# Antibody substitutions against ribosomal protein uL23

The target is large ribosomal subunit protein uL23 from Candidatus Roizmanbacteria.

Target sequence (possibly one domain of the protein): MKINETIIAPVLTEKATNLVKKQVFMFLVNPKASKSQIREVLENLYSVKVSSVRTMTKKGKEVKRGKRMTTKKLSDQKIAFVKLKEGKLDMFPQT

Starting antibody Fv, with heavy (HC) and light (LC) chains each numbered sequentially: VH: QVQLVESGAEVKKPGSSVKVSCKASGGDLDNRSISWVRQAPGRGLEWMGRFLPIIDETNYAQNFPGRVTITADKSTSTVYMELRSLTSDDTAVYYCARGFGRFYFDVWGQGTMVTVSS VL: AIRMTQSPSTLSASVGDRVTITCRASQTIYKLLAWYQQKPGKAPKLLIYDASSLESGVPSRFSGSGSGTEFTLTISSLQPDDFATYYCQQYIFYTPWTFGQGTRLEIK

Modelled complex:
Amino acid sequence: MKINETIIAPVLTEKATNLVKKQVFMFLVNPKASKSQIREVLENLYSVKVSSVRTMTKKGKEVKRGKRMTTKKLSDQKIAFVKLKEGKLDMFPQT
Amino acid sequence: QVQLVESGAEVKKPGSSVKVSCKASGGDLDNRSISWVRQAPGRGLEWMGRFLPIIDETNYAQNFPGRVTITADKSTSTVYMELRSLTSDDTAVYYCARGFGRFYFDVWGQGTMVTVSS
Amino acid sequence: AIRMTQSPSTLSASVGDRVTITCRASQTIYKLLAWYQQKPGKAPKLLIYDASSLESGVPSRFSGSGSGTEFTLTISSLQPDDFATYYCQQYIFYTPWTFGQGTRLEIK
């Protein structure tokens, strides 16, 4: 799995931002990504050391979205909770 | 094999709007993003904004405040970019480009020339 | 925004030459850098991602290196098909992403 296919985006909600205070960082990841792949990608790309990775999967559902109120099937989402041992992730706001 | 096909060239008057379409074919879009990147004649590449379908999120570059709207029609796998209040400085080729999430662009559309003249 | 500066702006070279193009970032972007090739009238084409990883279908004479703020694109033996403009692009921050100003590689 390519490095860019593992990490999709950081999660920067208020809840996720509060976890940064505990050195826990949330990422939207590929549903097929393993914990070891997530660790390897983050350590290689961002020069950090990861203490632990936890994951959860939110099953996709059908919703009505957009101006036409058309039915939209959302894909499954996998969220990684990454605790750092060393380093910083600058894309996350501090405080 | 993923392809991005954009709508045809347009000539617009200052003050008007343009809406460029980008139709995606082939492949899964679940973890993909569609960005819009423009290139004025003889100039470099300028990222305008993106749409990330998996979380229904749109982000815009700050140098187009309030002028760009990116929308999508999932039933046709088409992403649209509308640029309002056109000036001659908006004359450019407009590309759509696909990436993984918030990463680099692996597939590009053929480009849409938009000419803004009085 | 992160400024990306390429050097040189224009490079003249002959078929068979080894050429190197440099990209400098105004702050660390780790390894989150891509290189693109663009020929006149055509869309950019991805060559290198994550600083040094070669995109599928790209000839092995292309290579990338660097991390932090300094990056290079190297063409080990220049071919006629390689005369084009090359751009670097950073993606460390999800918004805004920025490109270098470009390096035009011309036939000598």

Nothing here is measured: every structure and every effect on binding is a prediction.

## Step 1

Problem: With HC Ile55 to Leu and HC Phe100 to Trp, is the variant a poorer predicted binder than the starting design?

Solution: No, it is predicted to be far better. In CDR-H2, HC Ile55 only grazes target Leu28 and Gln77, whereas Leu rests against Leu28. In CDR-H3, HC Phe100 lies against target Asn4 and Glu5, while Trp covers Glu5, Ile8 and Asn30 and hydrogen-bonds to the Glu5 backbone. Trp's larger ring and NH donor plausibly help, but neither substitution is tested alone. Both are carried forward in the running best.

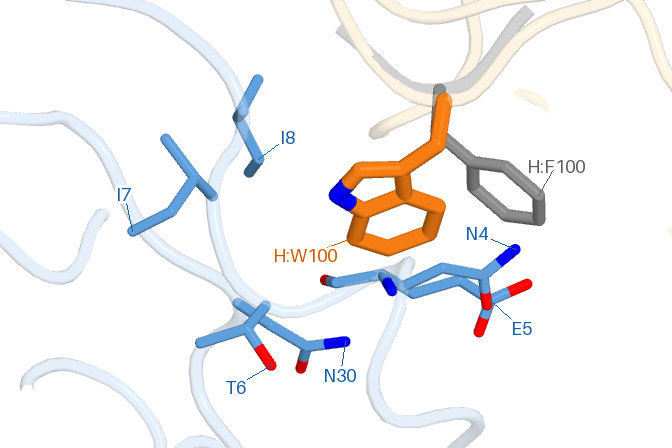
HC Phe100 to Trp near target Asn4, Glu5, Ile8 and Asn30, with the old side chain gray, the new one orange and target residues blue. Dashes in these pictures mark polar contacts in a single prediction; the text goes by what most predictions agree on, which may be fewer bonds.

## Step 2

Problem: Will LC Tyr30 to Trp let the binder engage the target more strongly in the model?

Solution: No, predicted binding is much weaker. This CDR-L1 tyrosine leans on target Tyr46 and hydrogen-bonds to the Asp90 backbone. Trp touches Tyr46, Asp90 and Met91 but lacks that bond, and LC Lys31 stops packing against target Leu45. The added bulk may unsettle the loop. Tyr stays.

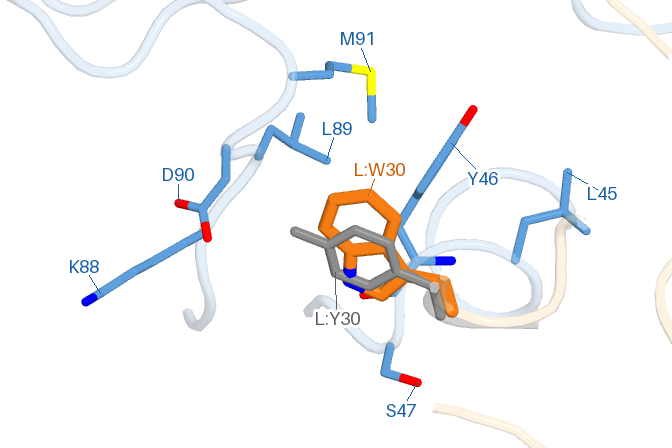
LC Tyr30 to Trp near target Tyr46, Asp90 and Met91.

## Step 3

Problem: Is HC Asn31 to Tyr predicted to be deleterious to binding?

Solution: No, it is predicted to be advantageous. In CDR-H1, Asn contacts only target Ile8. Tyr keeps that contact, extends to Pro31 and Ser75, and hydrogen-bonds to the Asp76 backbone. A long aromatic side chain with a polar tip seems well suited to spanning these loops. Elsewhere, LC Tyr30 gains a bond to the target Lys88 backbone. The substitution joins the running best.

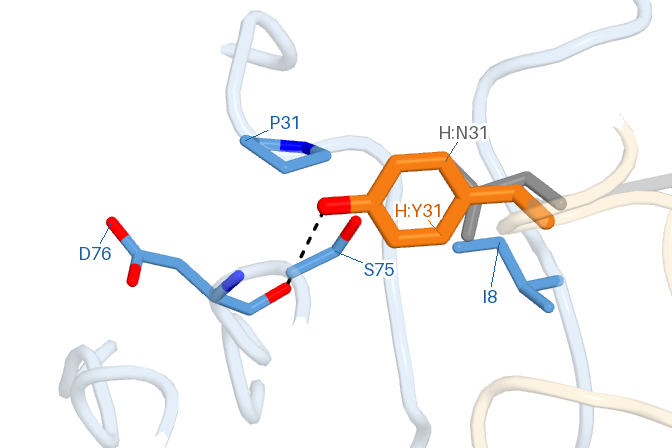
HC Asn31 to Tyr near target Ile8, Pro31, Ser75 and Asp76.

## Step 4

Problem: How is predicted binding affected by LC Lys31 to Arg together with LC Asp50 to Gln?

Solution: Negatively, in the model. LC Lys31 hydrogen-bonds to target Asn44 and holds Leu45 through both packing and a backbone hydrogen bond. Arg keeps the charge but only brushes these residues. In CDR-L2, Gln contacts Leu45 just as Asp does. LC Tyr30 also loses its bonds to the target backbone, suggesting a loosened CDR-L1, though either substitution could be responsible. Neither is kept.

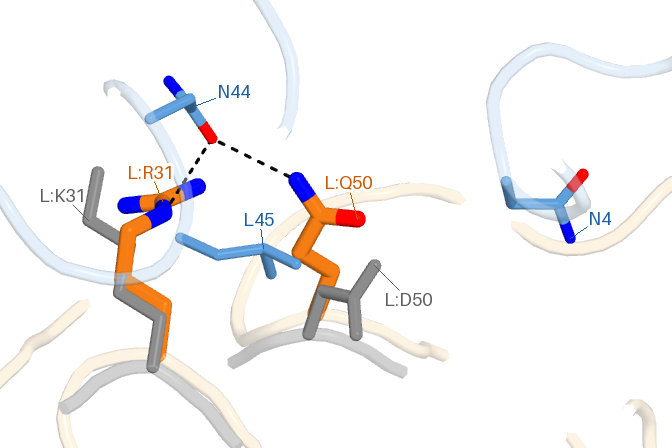
LC Lys31 to Arg and LC Asp50 to Gln near target Asn4, Asn44 and Leu45.

## Step 5

Problem: If HC Tyr31 to Asp and HC Phe103 to Leu are introduced, does predicted binding go down?

Solution: Yes, the prediction drops sharply. HC Tyr31 bridges target Ile8, Pro31, Ser75 and Asp76, and HC Phe103 in CDR-H3 rests on target Ile7. The variant cannot be placed reliably, so its contacts are unknown. Removing both rings may strip away too much nonpolar surface, but their shares cannot be separated. The running best stands.

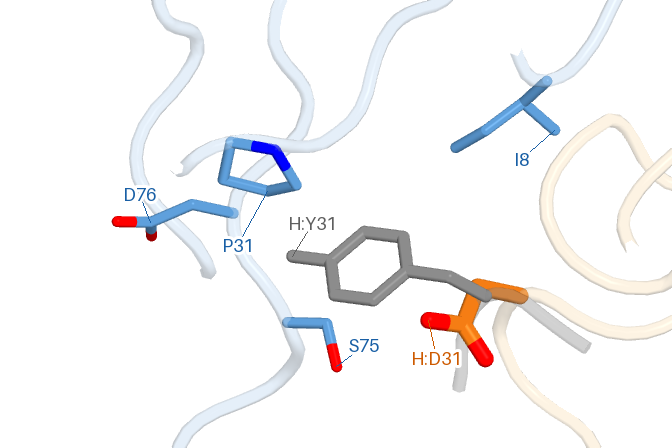
HC Tyr31 to Asp near target Ile8, Pro31, Ser75 and Asp76.

## Step 6

Problem: Is LC Tyr30 to Ser predicted to be a gain-of-affinity substitution?

Solution: No, it greatly reduces predicted affinity. Ser keeps a hydroxyl but is probably too short to reach the backbone of target Lys88 and Asp90, and it scarcely meets Leu45 and Tyr46. LC Lys31 also loses its hydrogen bonds to target Asn44 and Leu45, and HC Phe103 leaves target Ile7. Tyr is retained.

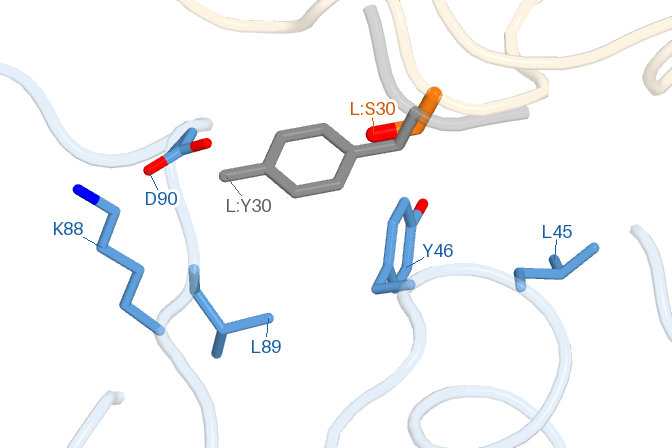
LC Tyr30 to Ser near target Leu45, Tyr46, Lys88 and Asp90.

## Step 7

Problem: With HC Arg102 to Trp and LC Tyr30 to Glu, is the variant a poorer predicted binder than the running best?

Solution: No, it is predicted to be about equivalent. In CDR-H3, Trp preserves Arg's backbone hydrogen bond with target Ile8 and its contact with Ala9. Glu still touches target Tyr46, but gives up Tyr's hydrogen bonds and brings a negative charge close to Asp90. LC Lys31 loses its hydrogen bonds too, while HC Phe103 picks up target Leu45. The contacts do not explain the even result; one substitution may offset the other. Neither is adopted.

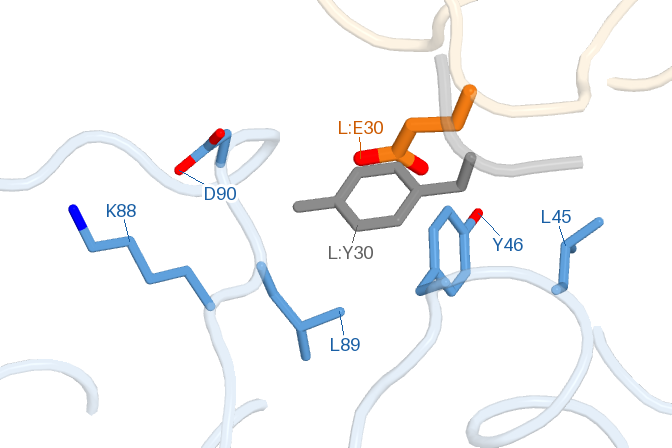
LC Tyr30 to Glu near target Tyr46, Lys88 and Asp90.

## Step 8

Problem: Will LC Asp50 to Tyr let the binder engage the target more strongly in the model?

Solution: No, predicted binding is weaker. Tyr keeps Asp's contact with target Leu45, adds packing against Asn4 and hydrogen-bonds to the Asn4 backbone. However, HC Trp100 loses its bond to the target Glu5 backbone. The ring may gain its own contacts by disturbing a more useful one nearby. Asp stays.

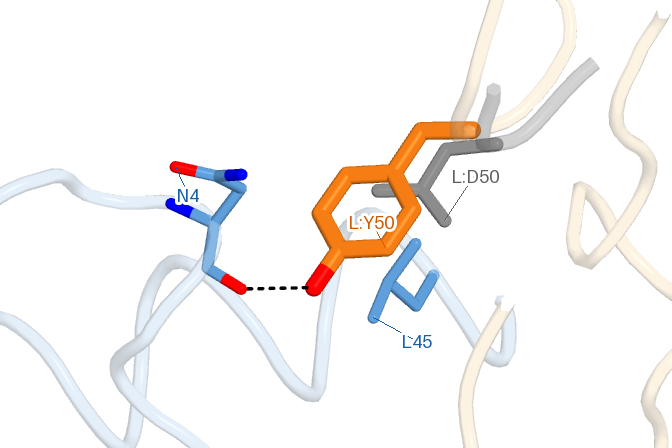
LC Asp50 to Tyr near target Asn4 and Leu45.

## Step 9

Problem: Is HC Leu52 to Asn predicted to be deleterious to binding?

Solution: Yes, it is predicted to be severely deleterious. This CDR-H2 leucine makes only glancing contact with target Ala9, yet the Asn variant has no dependable modelled position on the target. So small a contact does not explain the loss. Leu may support the neighbouring loops in a way a polar amide cannot. It is retained.

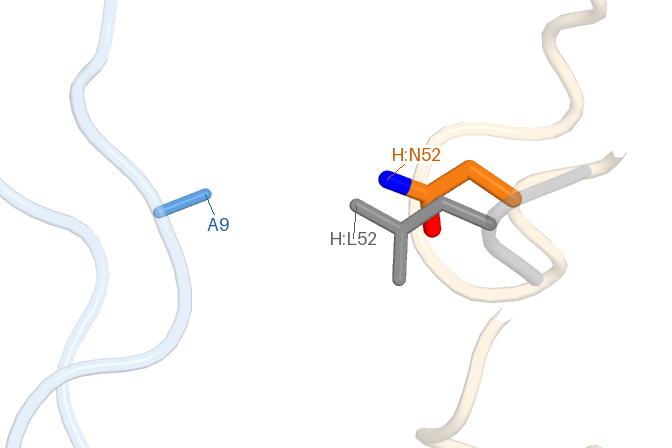
HC Leu52 to Asn near target Ala9, overlaid on the earlier design's pose.

## Step 10

Problem: How is predicted binding affected by LC Lys31 to Asp?

Solution: Very negatively, in the model. Lys engages target Asn44 and Leu45, whereas the Asp variant yields no trustworthy complex. Asp is shorter and opposite in charge, which could disfavor it at this end of the target helix. Charge alone may not be the explanation, since Arg also loses these contacts in step 4. Lys stays.

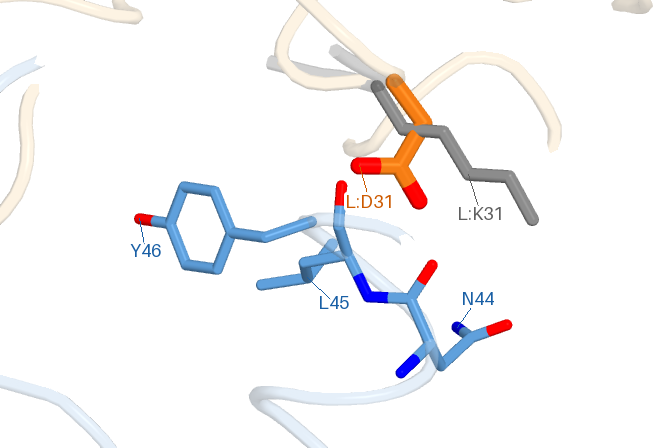
LC Lys31 to Asp near target Asn44, Leu45 and Tyr46, overlaid on the earlier design's pose.

## Step 11

Problem: If LC Tyr30 to Val is introduced, does predicted binding go down?

Solution: Yes, the prediction drops steeply. Val maintains contact with target Tyr46, but its short, nonpolar side chain cannot replace the hydrogen bonds to Lys88 and Asp90. LC Lys31 again loses its bonds to target Asn44 and Leu45. Touching Tyr46 is apparently not enough by itself. The running best is unchanged.

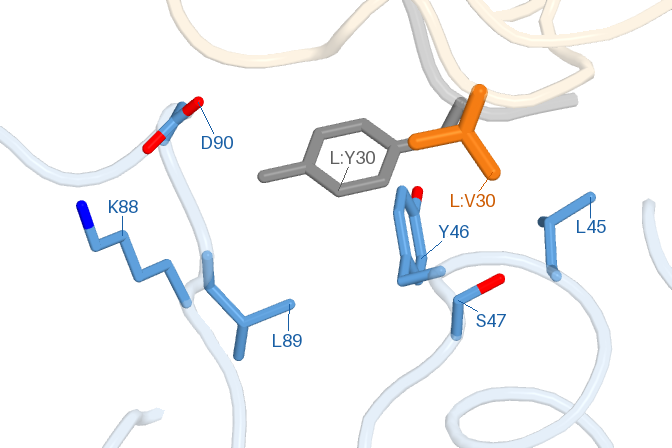
LC Tyr30 to Val near target Tyr46, Lys88 and Asp90.

## Step 12

Problem: Is LC Tyr30 to Arg predicted to be a gain-of-affinity substitution?

Solution: No, predicted affinity is much lower. Like Tyr, Arg lies against target Tyr46. It also hydrogen-bonds to the Tyr46 and Lys88 backbones and forms a salt bridge with Asp90. The cost may lie elsewhere: HC Arg32 loses its salt bridge with target Glu5, and HC Trp100 loses its bond to the Ile7 backbone and its contact with Asn30. Tyr stays.

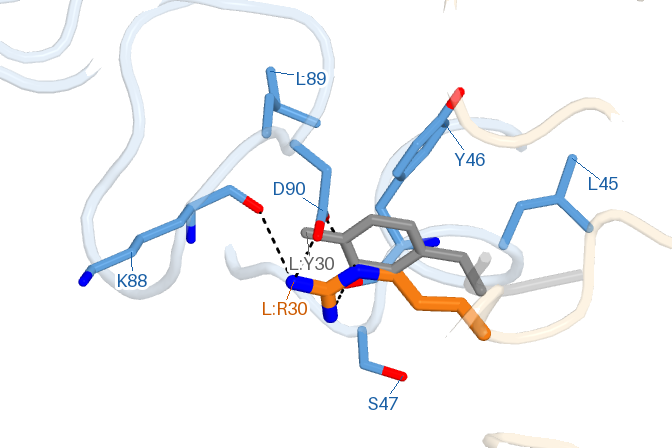
LC Tyr30 to Arg near target Tyr46, Lys88 and Asp90.

## Step 13

Problem: With HC Tyr31 to Asn and HC Tyr104 to Ser, is the variant a poorer predicted binder than the running best?

Solution: Yes, it is predicted to be far poorer. The substitutions remove the ring spanning target Ile8, Pro31 and Ser75 and the CDR-H3 tyrosine that hydrogen-bonds to target Asn4. No reliable complex emerges. The step 1 design docks with HC Asn31 and differs from this variant only at HC 104, which suggests that Ser there is poorly tolerated. Both tyrosines stay.

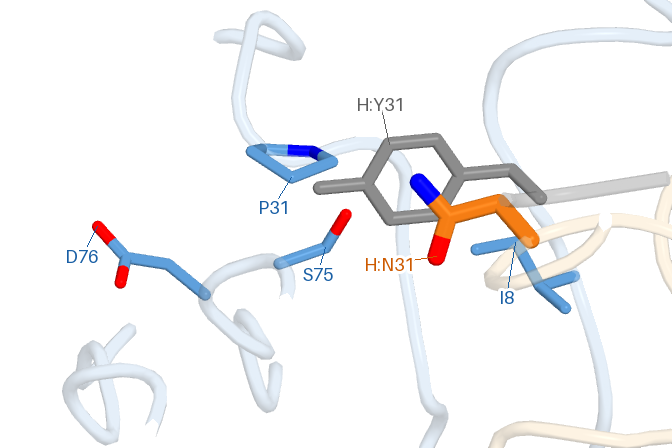
HC Tyr31 to Asn near target Ile8, Pro31, Ser75 and Asp76.

## Step 14

Problem: Will LC Leu32 to Val let the binder engage the target more strongly in the model?

Solution: Yes, predicted binding is stronger. Both side chains sit against target Leu45 and Tyr46 from CDR-L1. The gains appear in CDR-L3, where LC Phe93 adds target Ala9 and Phe27, and LC Tyr94 adds Pro10. The smaller Val may let that loop settle closer, outweighing the loss of LC Lys31's bond to target Asn44. Val joins the running best.

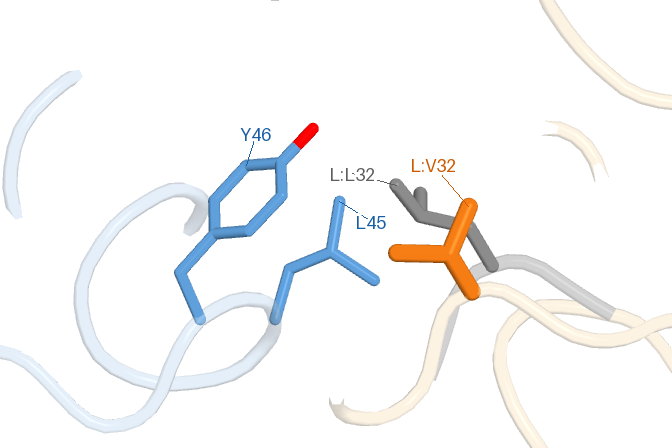
LC Leu32 to Val near target Leu45 and Tyr46.

## Step 15

Problem: Is HC Arg32 to Tyr, combined with LC Asp50 to Lys, predicted to be deleterious to binding?

Solution: Yes, it is predicted to be strongly deleterious. In CDR-H1, Tyr replaces Arg's salt bridge to target Glu5 with a hydrogen bond. LC Lys50 touches target Leu45, as Asp does, but reverses the charge. Despite new contacts with target Ser75 and Tyr46, CDR-L3 loses Ala9 and Pro10, and LC Lys31 stops packing against Leu45. Either charge change could contribute. Neither is kept.

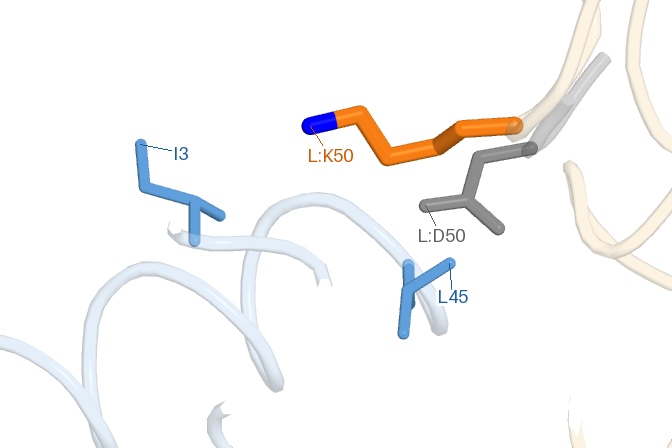
LC Asp50 to Lys near target Ile3 and Leu45.

## Step 16

Problem: How is predicted binding affected by HC Ile54 to Val together with LC Phe93 to Leu?

Solution: Negatively, in the model. In CDR-H2, Val keeps Ile's contact with target Leu28 and its backbone bond to Gln77, but no longer packs against Ser75 or Gln77. In CDR-L3, Leu retains target Pro10 and Phe27 while trading Ala9 and Met91 for Tyr46 and Phe92. LC Tyr94 also leaves Pro10. The smaller side chains may fill their sites less well, though their effects cannot be separated. Both are dropped.

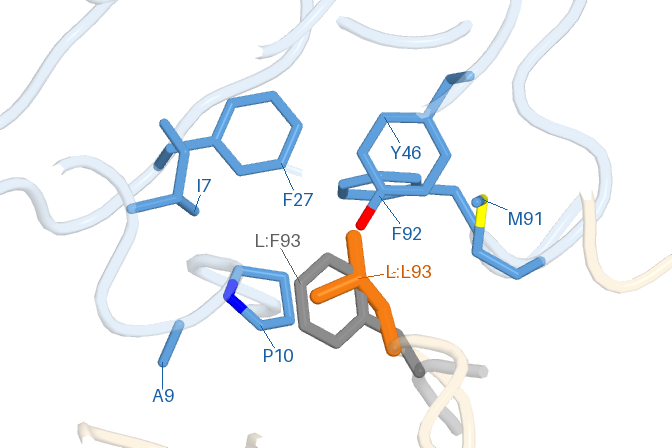
LC Phe93 to Leu near target Ala9, Pro10, Phe27, Tyr46, Met91 and Phe92.

## The overall best design

The step 14 design is the overall best, with a confidently modelled interface and far better predicted binding than the start. It carries HC Asn31 to Tyr, HC Ile55 to Leu, HC Phe100 to Trp and LC Leu32 to Val.

Final sequence: VH: QVQLVESGAEVKKPGSSVKVSCKASGGDLDYRSISWVRQAPGRGLEWMGRFLPILDETNYAQNFPGRVTITADKSTSTVYMELRSLTSDDTAVYYCARGWGRFYFDVWGQGTMVTVSS VL: AIRMTQSPSTLSASVGDRVTITCRASQTIYKVLAWYQQKPGKAPKLLIYDASSLESGVPSRFSGSGSGTEFTLTISSLQPDDFATYYCQQYIFYTPWTFGQGTRLEIK

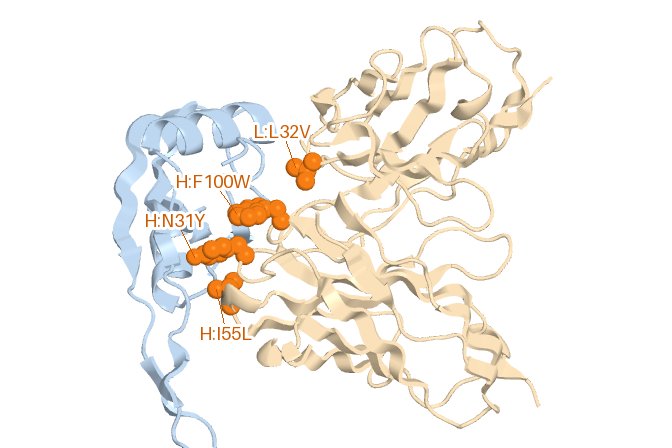
The whole final complex, with the target pale blue, the binder pale orange and side chains that differ from the start as orange spheres.

## What this target wants from a binder

On the heavy chain, the predictions favor aromatics that both pack and hydrogen-bond: Tyr31 across target Ile8, Pro31 and Ser75, Trp100 along target Glu5 to Ile8, and Tyr104 at target Asn4. The favored design also has HC Ile54 and Leu55 against target Leu28, HC Phe103 against target Ile7 and HC Arg32 opposite target Glu5, though these and Trp100 are only varied in pairs. HC 52 favors nonpolar Leu over Asn.

On the light chain, the predictions favor Tyr30, Lys31, a compact Val32 and Asp50 around target Leu45 and Tyr46, with LC Phe93 and Tyr94 covering the nonpolar patch around target Pro10 and Met91.

They disfavor Trp, Ser, Val or Arg at LC 30, where Glu breaks even only in a pairing with HC Trp102. They also disfavor Asp at LC 31 and Tyr at LC 50. Above all, a new hydrogen bond or salt bridge does not ensure better predicted binding when contacts elsewhere give way.